# Side-chain changes in a minibinder against a PAS domain-containing protein

The target is a PAS domain-containing protein from an unclassified Trichocoleus.

Target sequence: MMTLQELTTTTDVPVLITDHQGFITFVNSAFQATFGWQSEEILGQPLTVVIPTSYHDSHHLGFARFTLTEQPTIMNHPLRLMAVTQDGREILSEHFITAEQQLGQWMFGAILRPLES

Starting binder sequence: SRKEKVKEFLRYVQGGLILNINGAAFLEESVRKYAKKHGLEEEAKRILEIIKESDGDYIKISDELMDLSEQ

Predicted complex (target, then binder):
């Protein structure tokens, strides 16, 4: 299982990290190149800016349920889902999500690996 | 159009997979509520079948929903 520290040193796949409220606190260079964001544009934005608008309502419900139940064991499975670039293009990607408590607060990390067409 | 409504339905379900993988029952309830609200109960049958047959395997659910949405 990858730690958030290991995600911050990862360079070969797109990575993002969020705080406990889901606001982006870190993106690596691979993420910026793949999804078209500069750090100053995306830091502090909600993670929902990188997934389709049609995913947002159900994602919000799932996020609220996780923070209530605090059950992290199921988030390490790569799922085939769409991710969205800064200019609105959808890229089929593997979403590999992890969560870790740091100083009593959940933080979330994601690998968003683009899939070949 | 009904085709577009089904496309949005599938995407709603897909969004529920991201952080909500610890309860097939919760996912099923969300699917049923959405379907009733939008008049898509018939289309929900295939989605619910996928969820039940996958027995909580969200990788399998994700793959099946993606394949269905690409049709």
């Amino acid at each position: 299982m990858m730690t958030l520290q290991e995600l911050t040193t990862t360079t070969d796949v797109p990575v993002l990290i969020t705080d406990h409220q889901g606001f982006i606190t870190f993106v690596n260079s691979a993420f910026q190149a793949t999804f078209g964001w500069q750090s100053e544009e995306i830091l502090g934005q909600p993670l929902t800016v990188v997934i389709p608008t049609s995913y947002h309502d159900s994602h919000h419900l799932g996020f609220a349920r996780f923070t209530l139940t605090e059950q992290p064991t199921i988030m390490n499975h790569p799922l085939r889902l769409m991710a969205v670039t800064q200019d609105g293009r959808e890229i089929l990607s593997e979403h590999f999500i992890t969560a870790e408590q740091q100083l009593g607060q959940w933080m979330f990390g994601a690998i968003l690996r683009p899939l070949e067409s | 159009s009904r085709k577009e409504k089904v496309k949005e339905f599938l995407r709603y379900v897909q969004g529920g997979l991201i952080l909500n993988i610890n309860g097939a029952a919760f996912l099923e309830e969300s699917v049923r509520k959405y379907a009733k609200k939008h008049g898509l109960e018939e289309e929900a049958k295939r989605i619910l079948e996928i969820i039940k047959e996958s027995d909580g395997d969200y990788i399998k659910i994700s793959d099946e929903l993606m394949d269905l949405s690409e049709q």

All structures and outcomes here are computed predictions, and none has been measured in an experiment.

## 1. Leu19Phe

Binder Leu19 sits in a loop and rests against target Phe63. Is Leu19Phe bad news for binding, compared with the starting design?

No, predicted binding rises, and this candidate becomes the baseline, the best design so far and the one to beat. Phe19 keeps target Phe63 and adds His59, Gly62 and Phe108, so the larger ring probably fills more of this mostly nonpolar patch.

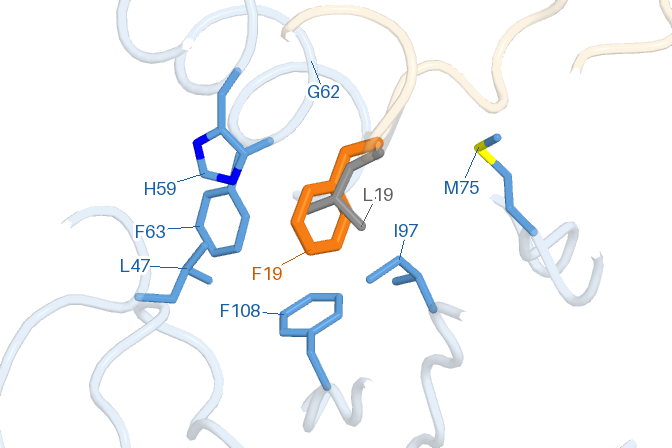
Leu19Phe, with the old side chain gray, the new one orange, and target residues including His59, Phe63 and Phe108 blue. These views use one predicted model apiece and draw its polar contacts as dashes; the text goes by what most predictions agree on, which may be fewer bonds.

## 2. Phe19Pro

What does Phe19Pro mean for binding, given that the binder's ring touches target His59, Gly62, Phe63 and Phe108?

Predicted binding is reduced, so Phe19 stays. Proline reaches only target His59 and Gly62, and losing the aromatic partners plausibly explains the drop in this version of the loop.

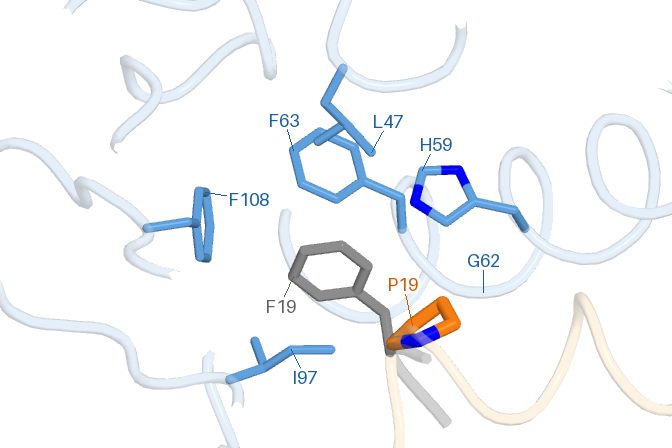
Phe19Pro beside target His59, Gly62, Phe63 and Phe108.

## 3. Ile21Phe and Ser30Leu

Binder loop residue Ile21 touches target Phe66, Thr73, Ile74 and Met75, while Ser30 in binder helix 2 has no steady partner. Do Ile21Phe and Ser30Leu improve or worsen binding?

They greatly improve predicted binding, and both join the baseline. Phe21 lies against target Phe66, Pro72, Ile74, Asn76, Ile97 and Thr98, and Leu30 meets target Leu61. Both probably bury more nonpolar surface, though their contributions cannot be separated.

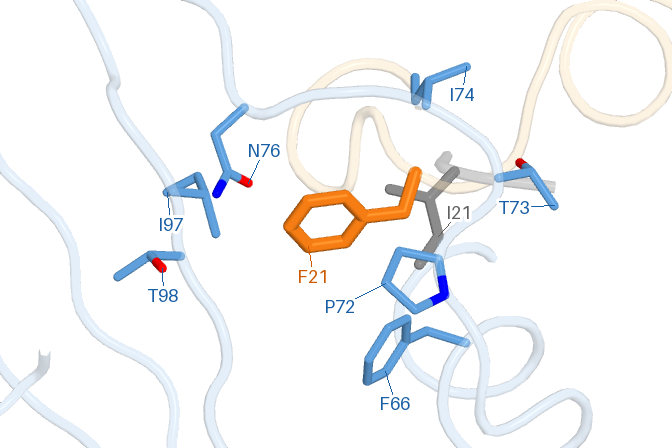
Ile21Phe among target Phe66, Ile74, Ile97 and Thr98.

## 4. Ile18Phe and Tyr58Trp

Ile18 in the binder loop contacts target Ile51, His59 and Ile97, and Tyr58 in binder helix 4 contacts target Leu79. Do Ile18Phe and Tyr58Trp spell trouble?

Yes, predicted binding suffers, and neither is kept. Phe18 adds target Tyr55, Leu81 and His95, but Trp58 only grazes target His77 and Leu79. Binder Asn20 and Ile59 also lose that leucine, so looser packing there may outweigh the gains.

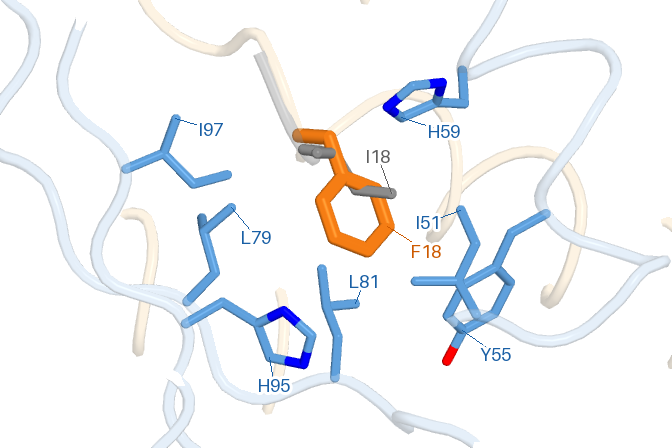
Ile18Phe with target Ile51, Tyr55, His59, Leu81 and His95.

## 5. Asp63Pro

Asp63 in binder helix 4 forms a salt bridge with target Arg80. What is the consequence of Asp63Pro?

Modelled binding is weaker, and Asp63 stays. Proline hardly reaches target Arg80 and has no charge to pair with it. Lacking a backbone amide hydrogen, it may also disturb the helix.

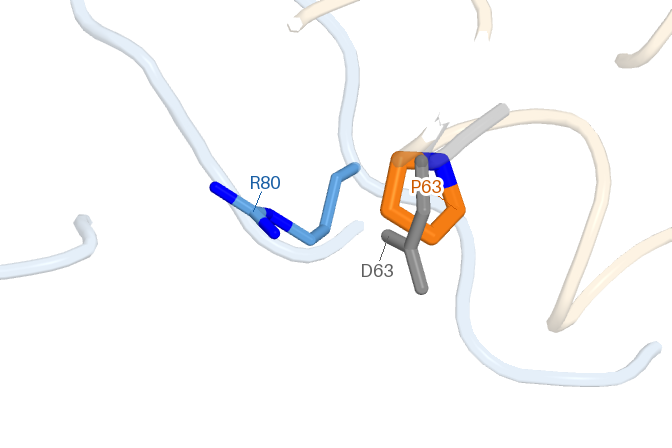
Asp63Pro opposite target Arg80.

## 6. Phe19Pro and Ile59Ser

Binder Phe19 now touches target His59, Gly62, Phe63, Phe66 and Phe108, while Ile59 in binder helix 4 touches target His77 and Leu79. Do Phe19Pro and Ile59Ser help or hurt?

They help predicted binding, and both are carried forward. Pro19 retains only target Phe63, while Ser59 keeps target His77 and hydrogen bonds to the backbone of Pro78. Binder Ile18 gains a backbone hydrogen bond to target His59.

Phe19Pro alone is unfavorable in candidate 2. The serine may compensate for it, or proline may suit a loop that now carries Phe21, but no candidate separates these explanations.

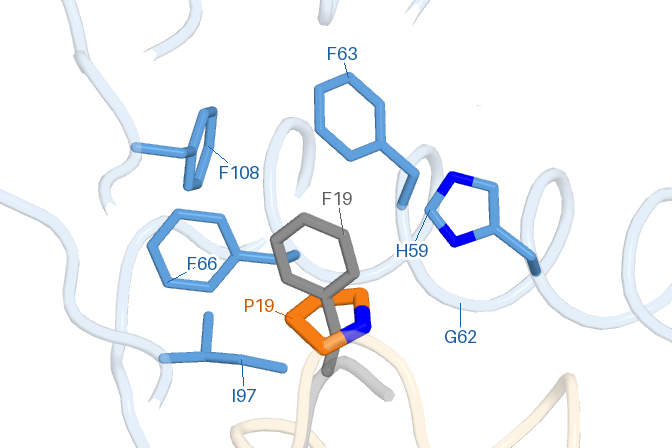
Phe19Pro near target His59, Phe63, Phe66 and Phe108.

## 7. Gly15Ile and Phe21Val

Gly15 in binder helix 1 shares a backbone-to-backbone hydrogen bond with target His59. Binder Phe21 nestles among target Phe66, Ile74, Met75, Ile97, Thr98, Ala99 and Phe108. Are Gly15Ile and Phe21Val bad news?

Yes, predicted binding suffers badly, and the baseline stands. The binder cannot be placed reliably, so there are no new contacts to interpret. Isoleucine may not fit where glycine does, and valine may underfill the ring's pocket.

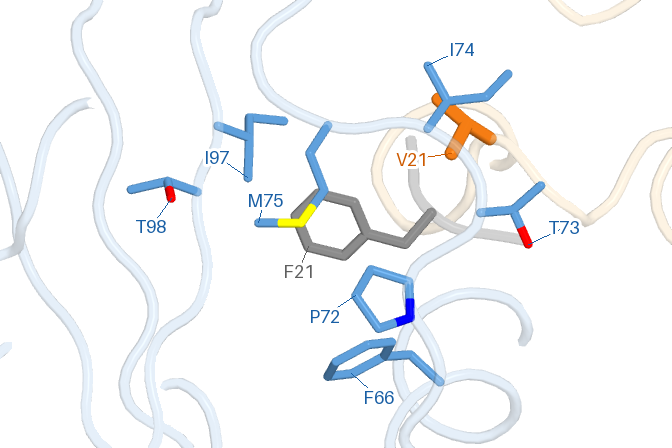
Phe21Val laid onto the earlier design's pose, with target Phe66, Ile74, Met75 and Ile97.

## 8. Gln14Leu and Leu17Trp

In binder helix 1, Gln14 touches target Tyr55 and Leu81, and Leu17 touches that same leucine. How do Gln14Leu and Leu17Trp affect binding?

Computed binding falls sharply, and both are dropped. Leu14 keeps the glutamine's partners, but Trp17 meets target Leu79 in place of Leu81, and binder Asn20 loses its hydrogen bond to the target's His77 backbone. The bulky indole may displace the neighboring loop, though it is not tested alone.

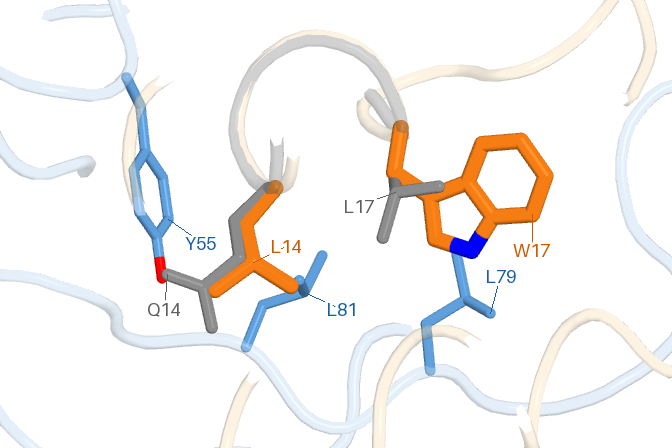
Gln14Leu and Leu17Trp with target Tyr55, Leu79 and Leu81.

## 9. Arg11Lys and Gln14Ala

Arg11 in binder helix 1 lies along target Ser54 and Tyr55, hydrogen bonds to Ser54 and forms a salt bridge with Glu90. Binder Gln14 contacts target Tyr55 and Leu81. Do Arg11Lys and Gln14Ala strengthen or weaken binding?

They are predicted to weaken it greatly, and neither is kept. Lys11 touches only target Ser54, without the hydrogen bond or salt bridge, and Ala14 loses target Leu81. Shorter reach is a likely cost at both positions.

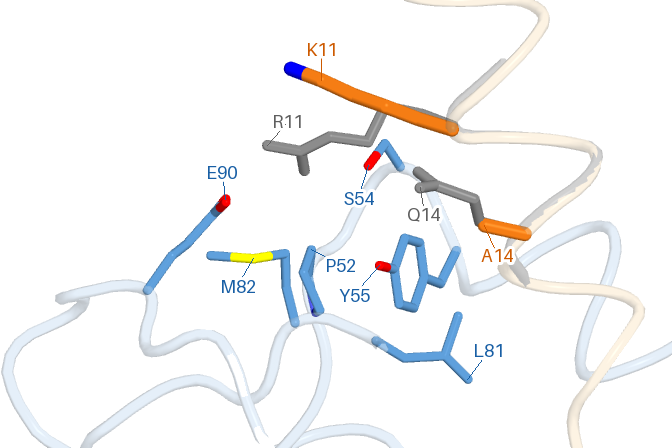
Arg11Lys and Gln14Ala near target Ser54, Tyr55, Leu81 and Glu90.

## 10. Asn20His and Phe21Leu

Binder loop residue Asn20 hydrogen bonds to the target's His77 backbone and touches Leu79. Binder Phe21 fills the pocket around target Phe66 and Ile97. Do Asn20His and Phe21Leu harm binding?

Yes, the predicted loss is large, and the baseline holds. His20 trades the asparagine's contacts for target Met75, which Leu21 only brushes. The loop appears to lose its polar and nonpolar anchors together.

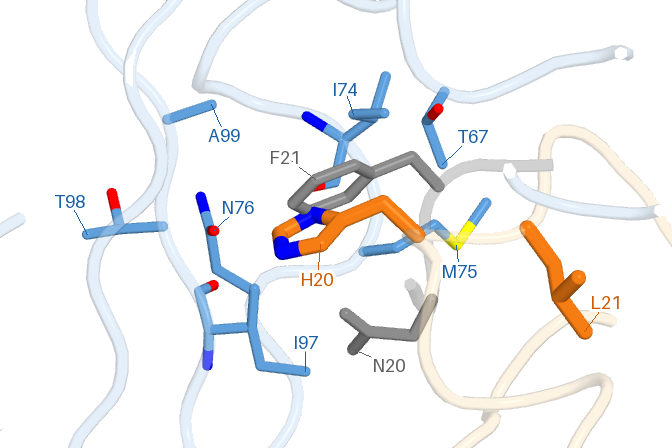
Asn20His and Phe21Leu beside target Ile74, Met75 and Ile97.

## 11. Gly16Tyr and Tyr58Leu

Gly16 in binder helix 1 makes a backbone hydrogen bond to target Ser58, while binder Tyr58 now only skims target Leu79. What follows from Gly16Tyr and Tyr58Leu?

Much weaker binding is expected, so both are discarded. Tyr16 keeps the bond and leans on target Ser58, Leu61 and Gly62, while Leu58 grazes target Met75 and Leu79. Binder Ile18 and Asn20 lose their hydrogen bonds to the target, suggesting that added bulk shifts the loop.

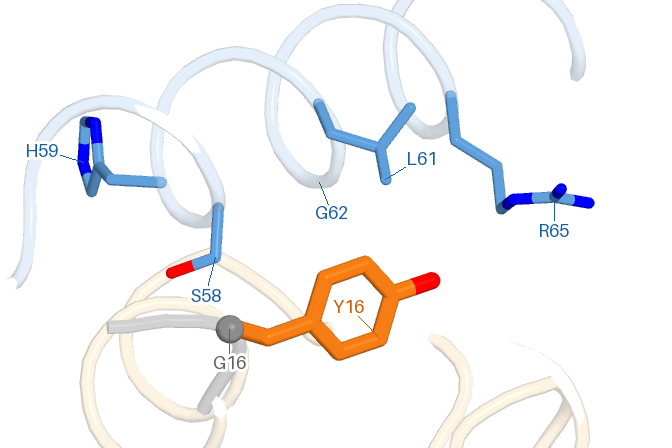
Gly16Tyr with target Ser58, Leu61 and Gly62.

## 12. Leu17Phe and Phe26Val

Binder Leu17 contacts target Leu81, and Phe26 in binder helix 2 covers target Leu61, Gly62 and Arg65. Is binding better or worse with Leu17Phe and Phe26Val?

It is predicted to be far worse, leaving the baseline unchanged. Phe17 adds target Leu79, binder Asn20 loses target His77 and Leu79, and Val26 retains only target Arg65. As in candidate 8, a ring at position 17 may crowd the asparagine, and the smaller valine could add to the cost.

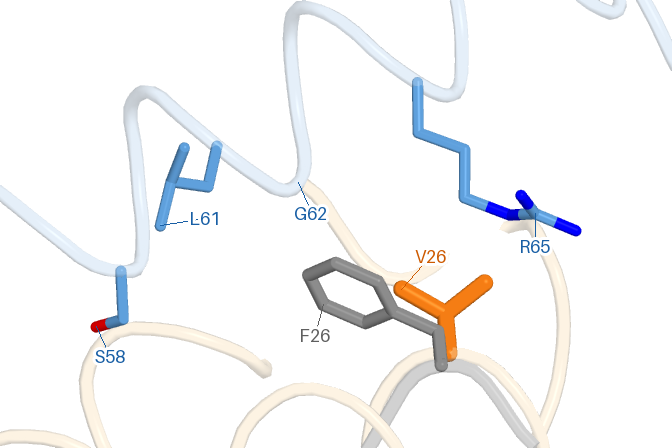
Phe26Val facing target Leu61, Gly62 and Arg65.

## 13. Ser59Glu

Binder Ser59 touches target His77 and hydrogen bonds to the backbone of Pro78. Is Ser59Glu a setback?

Yes, modelled binding declines, and serine stays. Glutamate touches both target residues and hydrogen bonds to His77, but the Pro78 bond disappears, as does binder Asn20's bond to the target's His77 backbone. A short polar side chain seems to fit better.

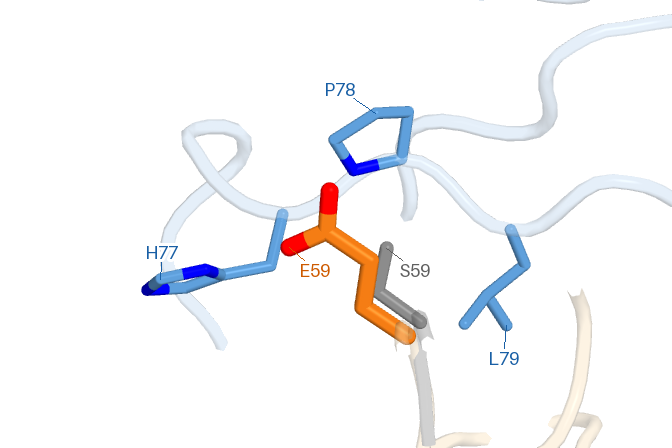
Ser59Glu beside target His77, Pro78 and Leu79.

## 14. Asn20Tyr

Binder Asn20 bonds to the target's His77 backbone and rests on Leu79. What does Asn20Tyr do to binding?

It reduces predicted binding and is not kept. Tyr20 touches target Met75 and Leu79 without making the hydrogen bond, and binder Ile18 loses its bond to target His59. The added packing apparently does not repay these losses.

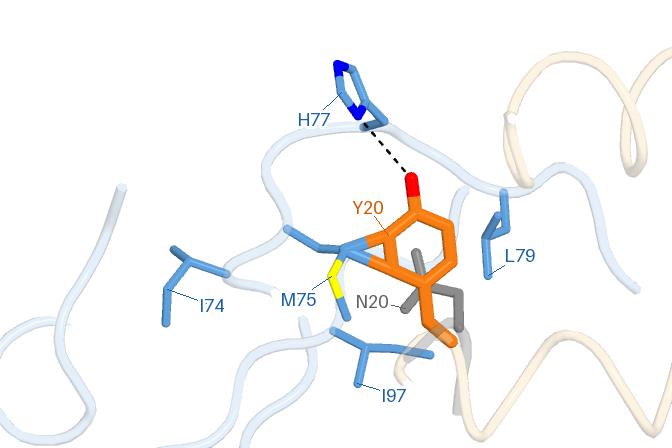
Asn20Tyr near target Met75, His77 and Leu79.

## 15. Arg11Lys and Asn20Gln

Binder Arg11 engages target Ser54, Tyr55 and Glu90, and binder Asn20 engages target His77 and Leu79. Do Arg11Lys and Asn20Gln improve or worsen binding?

They worsen predicted binding greatly, and both are dropped. Gln20 hydrogen bonds to the backbones of target Met75 and His77 and touches Asn76 and Leu79. Lys11 again merely touches target Ser54. The parallel with candidate 9 suggests that charge alone cannot replace arginine's guanidinium group, although lysine is never tested by itself.

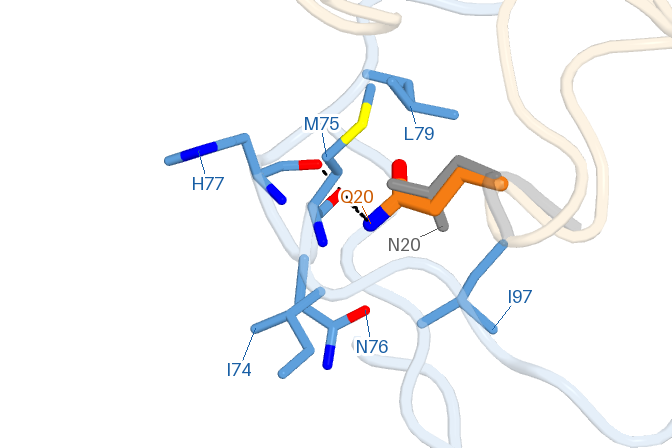
Asn20Gln with target Met75, Asn76, His77 and Leu79.

## 16. Gly15Ser and Ile18Tyr

Binder Gly15 and Ile18 both make backbone hydrogen bonds to target His59, and the isoleucine sits against target Ile51, His59 and Leu81. Are Gly15Ser and Ile18Tyr bad for binding?

Yes, predicted binding drops steeply, and the baseline remains. No dependable bound arrangement emerges, so contacts cannot explain the result. Candidate 7 also replaces Gly15 and behaves alike, hinting that there is no room for a side chain here.

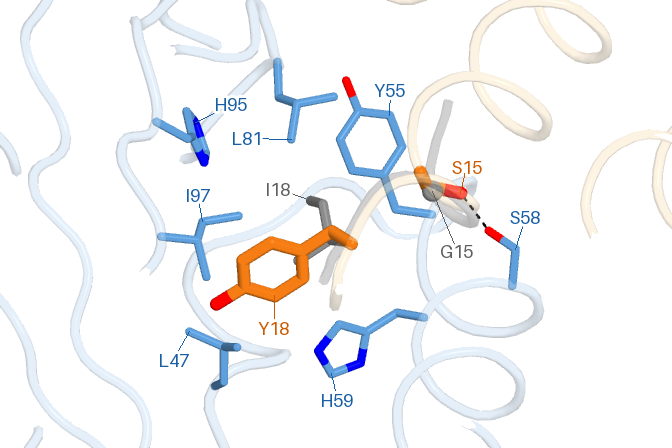
Gly15Ser and Ile18Tyr among target Tyr55, His59, Leu81 and His95.

## 17. Ile18Tyr and Phe21Leu

Binder Ile18 contacts target Ile51, His59 and Leu81, while binder Phe21 reaches from target Phe66 and Ile74 to Ile97 and Phe108. What is the effect of Ile18Tyr with Phe21Leu?

Computed binding is reduced, and neither is adopted. Tyr18 adds target Phe63 and Ile97 and a hydrogen bond to His95, but loses the backbone bond to His59. Leu21 touches only target Phe66, Ile74 and Asn76, probably leaving part of the pocket empty.

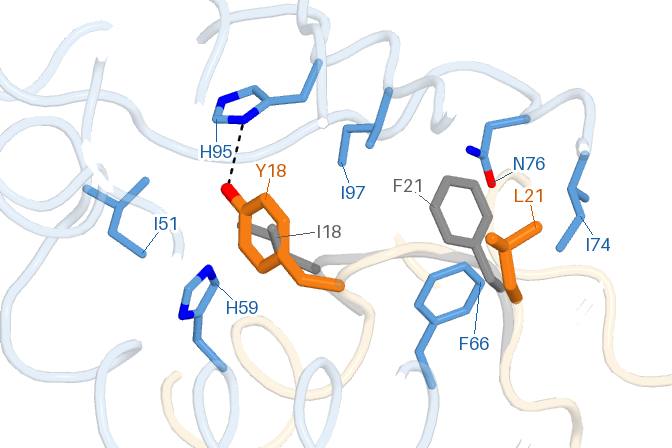
Ile18Tyr and Phe21Leu with target His59, Phe66, Ile74 and His95.

## 18. Asn20Arg and Leu30His

Binder Asn20 holds the target's His77 backbone and Leu79, and binder Leu30 lies against target Ser58 and Leu61. Do Asn20Arg and Leu30His help or hurt?

They hurt predicted binding severely, and the baseline stands. Arg20 preserves the asparagine's contacts and His30 keeps target Leu61, so direct contacts explain little. The cost may be indirect, since binder Ile18 loses its bond to target His59 and binder Phe21 loses target Ile97 and Ala99.

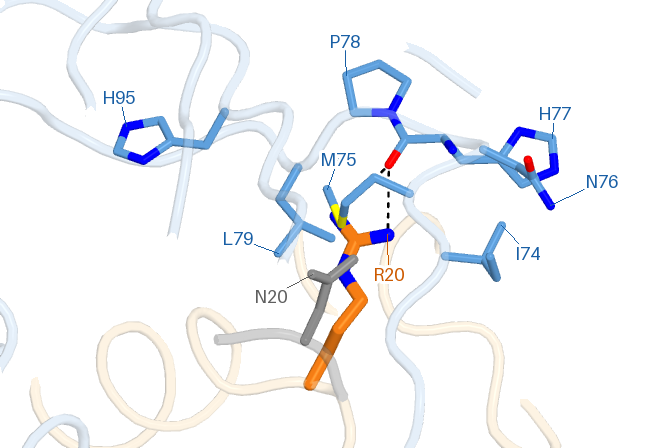
Asn20Arg beside target Met75, His77 and Leu79.

## 19. Ile18Tyr and Phe21Ile

Binder Ile18 meets target Ile51, His59 and Leu81, and binder Phe21 occupies the pocket that includes target Phe66, Ile97 and Phe108. Are Ile18Tyr and Phe21Ile bad news?

Yes, predicted binding suffers greatly, and neither is kept. Tyr18 makes the same contacts as in candidate 17, while Ile21 touches only target Phe66, Gln71 and Thr73. The two candidates differ only at position 21, suggesting that beta-branched isoleucine suits this pocket less than leucine does.

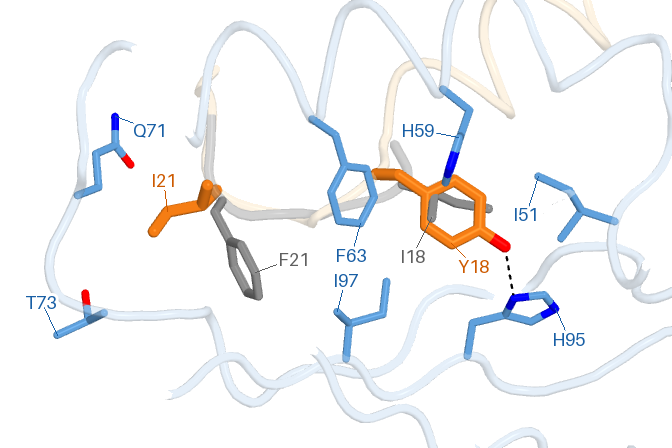
Ile18Tyr and Phe21Ile near target His59, Gln71, Thr73 and His95.

## What the target asks of a binder

Candidate 6 is the best overall, with far stronger predicted binding than the start. It differs from the start by Leu19Pro, Ile21Phe, Ser30Leu and Ile59Ser.

Final binder sequence: SRKEKVKEFLRYVQGGLIPNFNGAAFLEELVRKYAKKHGLEEEAKRILEIIKESDGDYSKISDELMDLSEQ

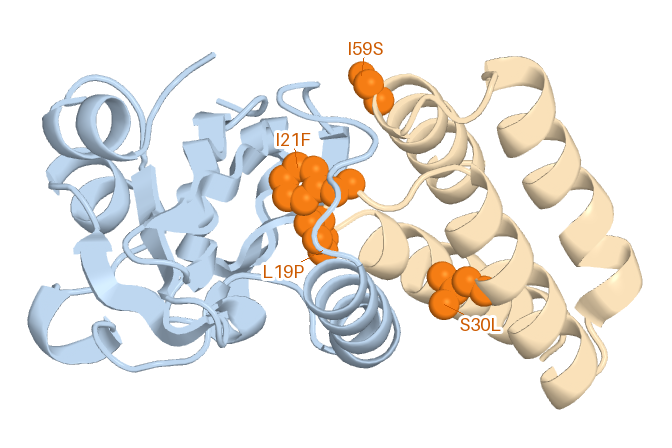
The whole final complex, with the target pale blue, the binder pale orange, and side chains that differ from the start as orange spheres.

The predictions favor a binder loop that combines nonpolar packing with backbone hydrogen bonds: Ile18 against target Ile51, His59 and Leu81, a compact Asn20 bonded to the target's His77 backbone, and an aromatic Phe21 reaching target Phe66, Ile97 and Phe108. Position 19 depends on context, with proline favored only alongside other changes.

In binder helix 1, they favor Arg11 for target Ser54 and Glu90, glycines at 15 and 16 for a close approach, and Gln14 and Leu17 against target Leu81. Helix 2 supplies nonpolar Phe26 and Leu30 over target Leu61. Helix 4 offers a small, polar Ser59 to the target's Pro78 backbone, while binder Ser62, acidic Asp63 and Met66 gather around target Arg80.

The predictions disfavor side chains at position 15, bulky rings at 16 to 18, larger residues at 20, smaller ones at 21 or 26, lysine at 11, glutamate at 59 and proline at 63. Most of these warnings rest on paired changes, so they are less certain than those from Asn20Tyr, Ser59Glu and Asp63Pro, each tested alone.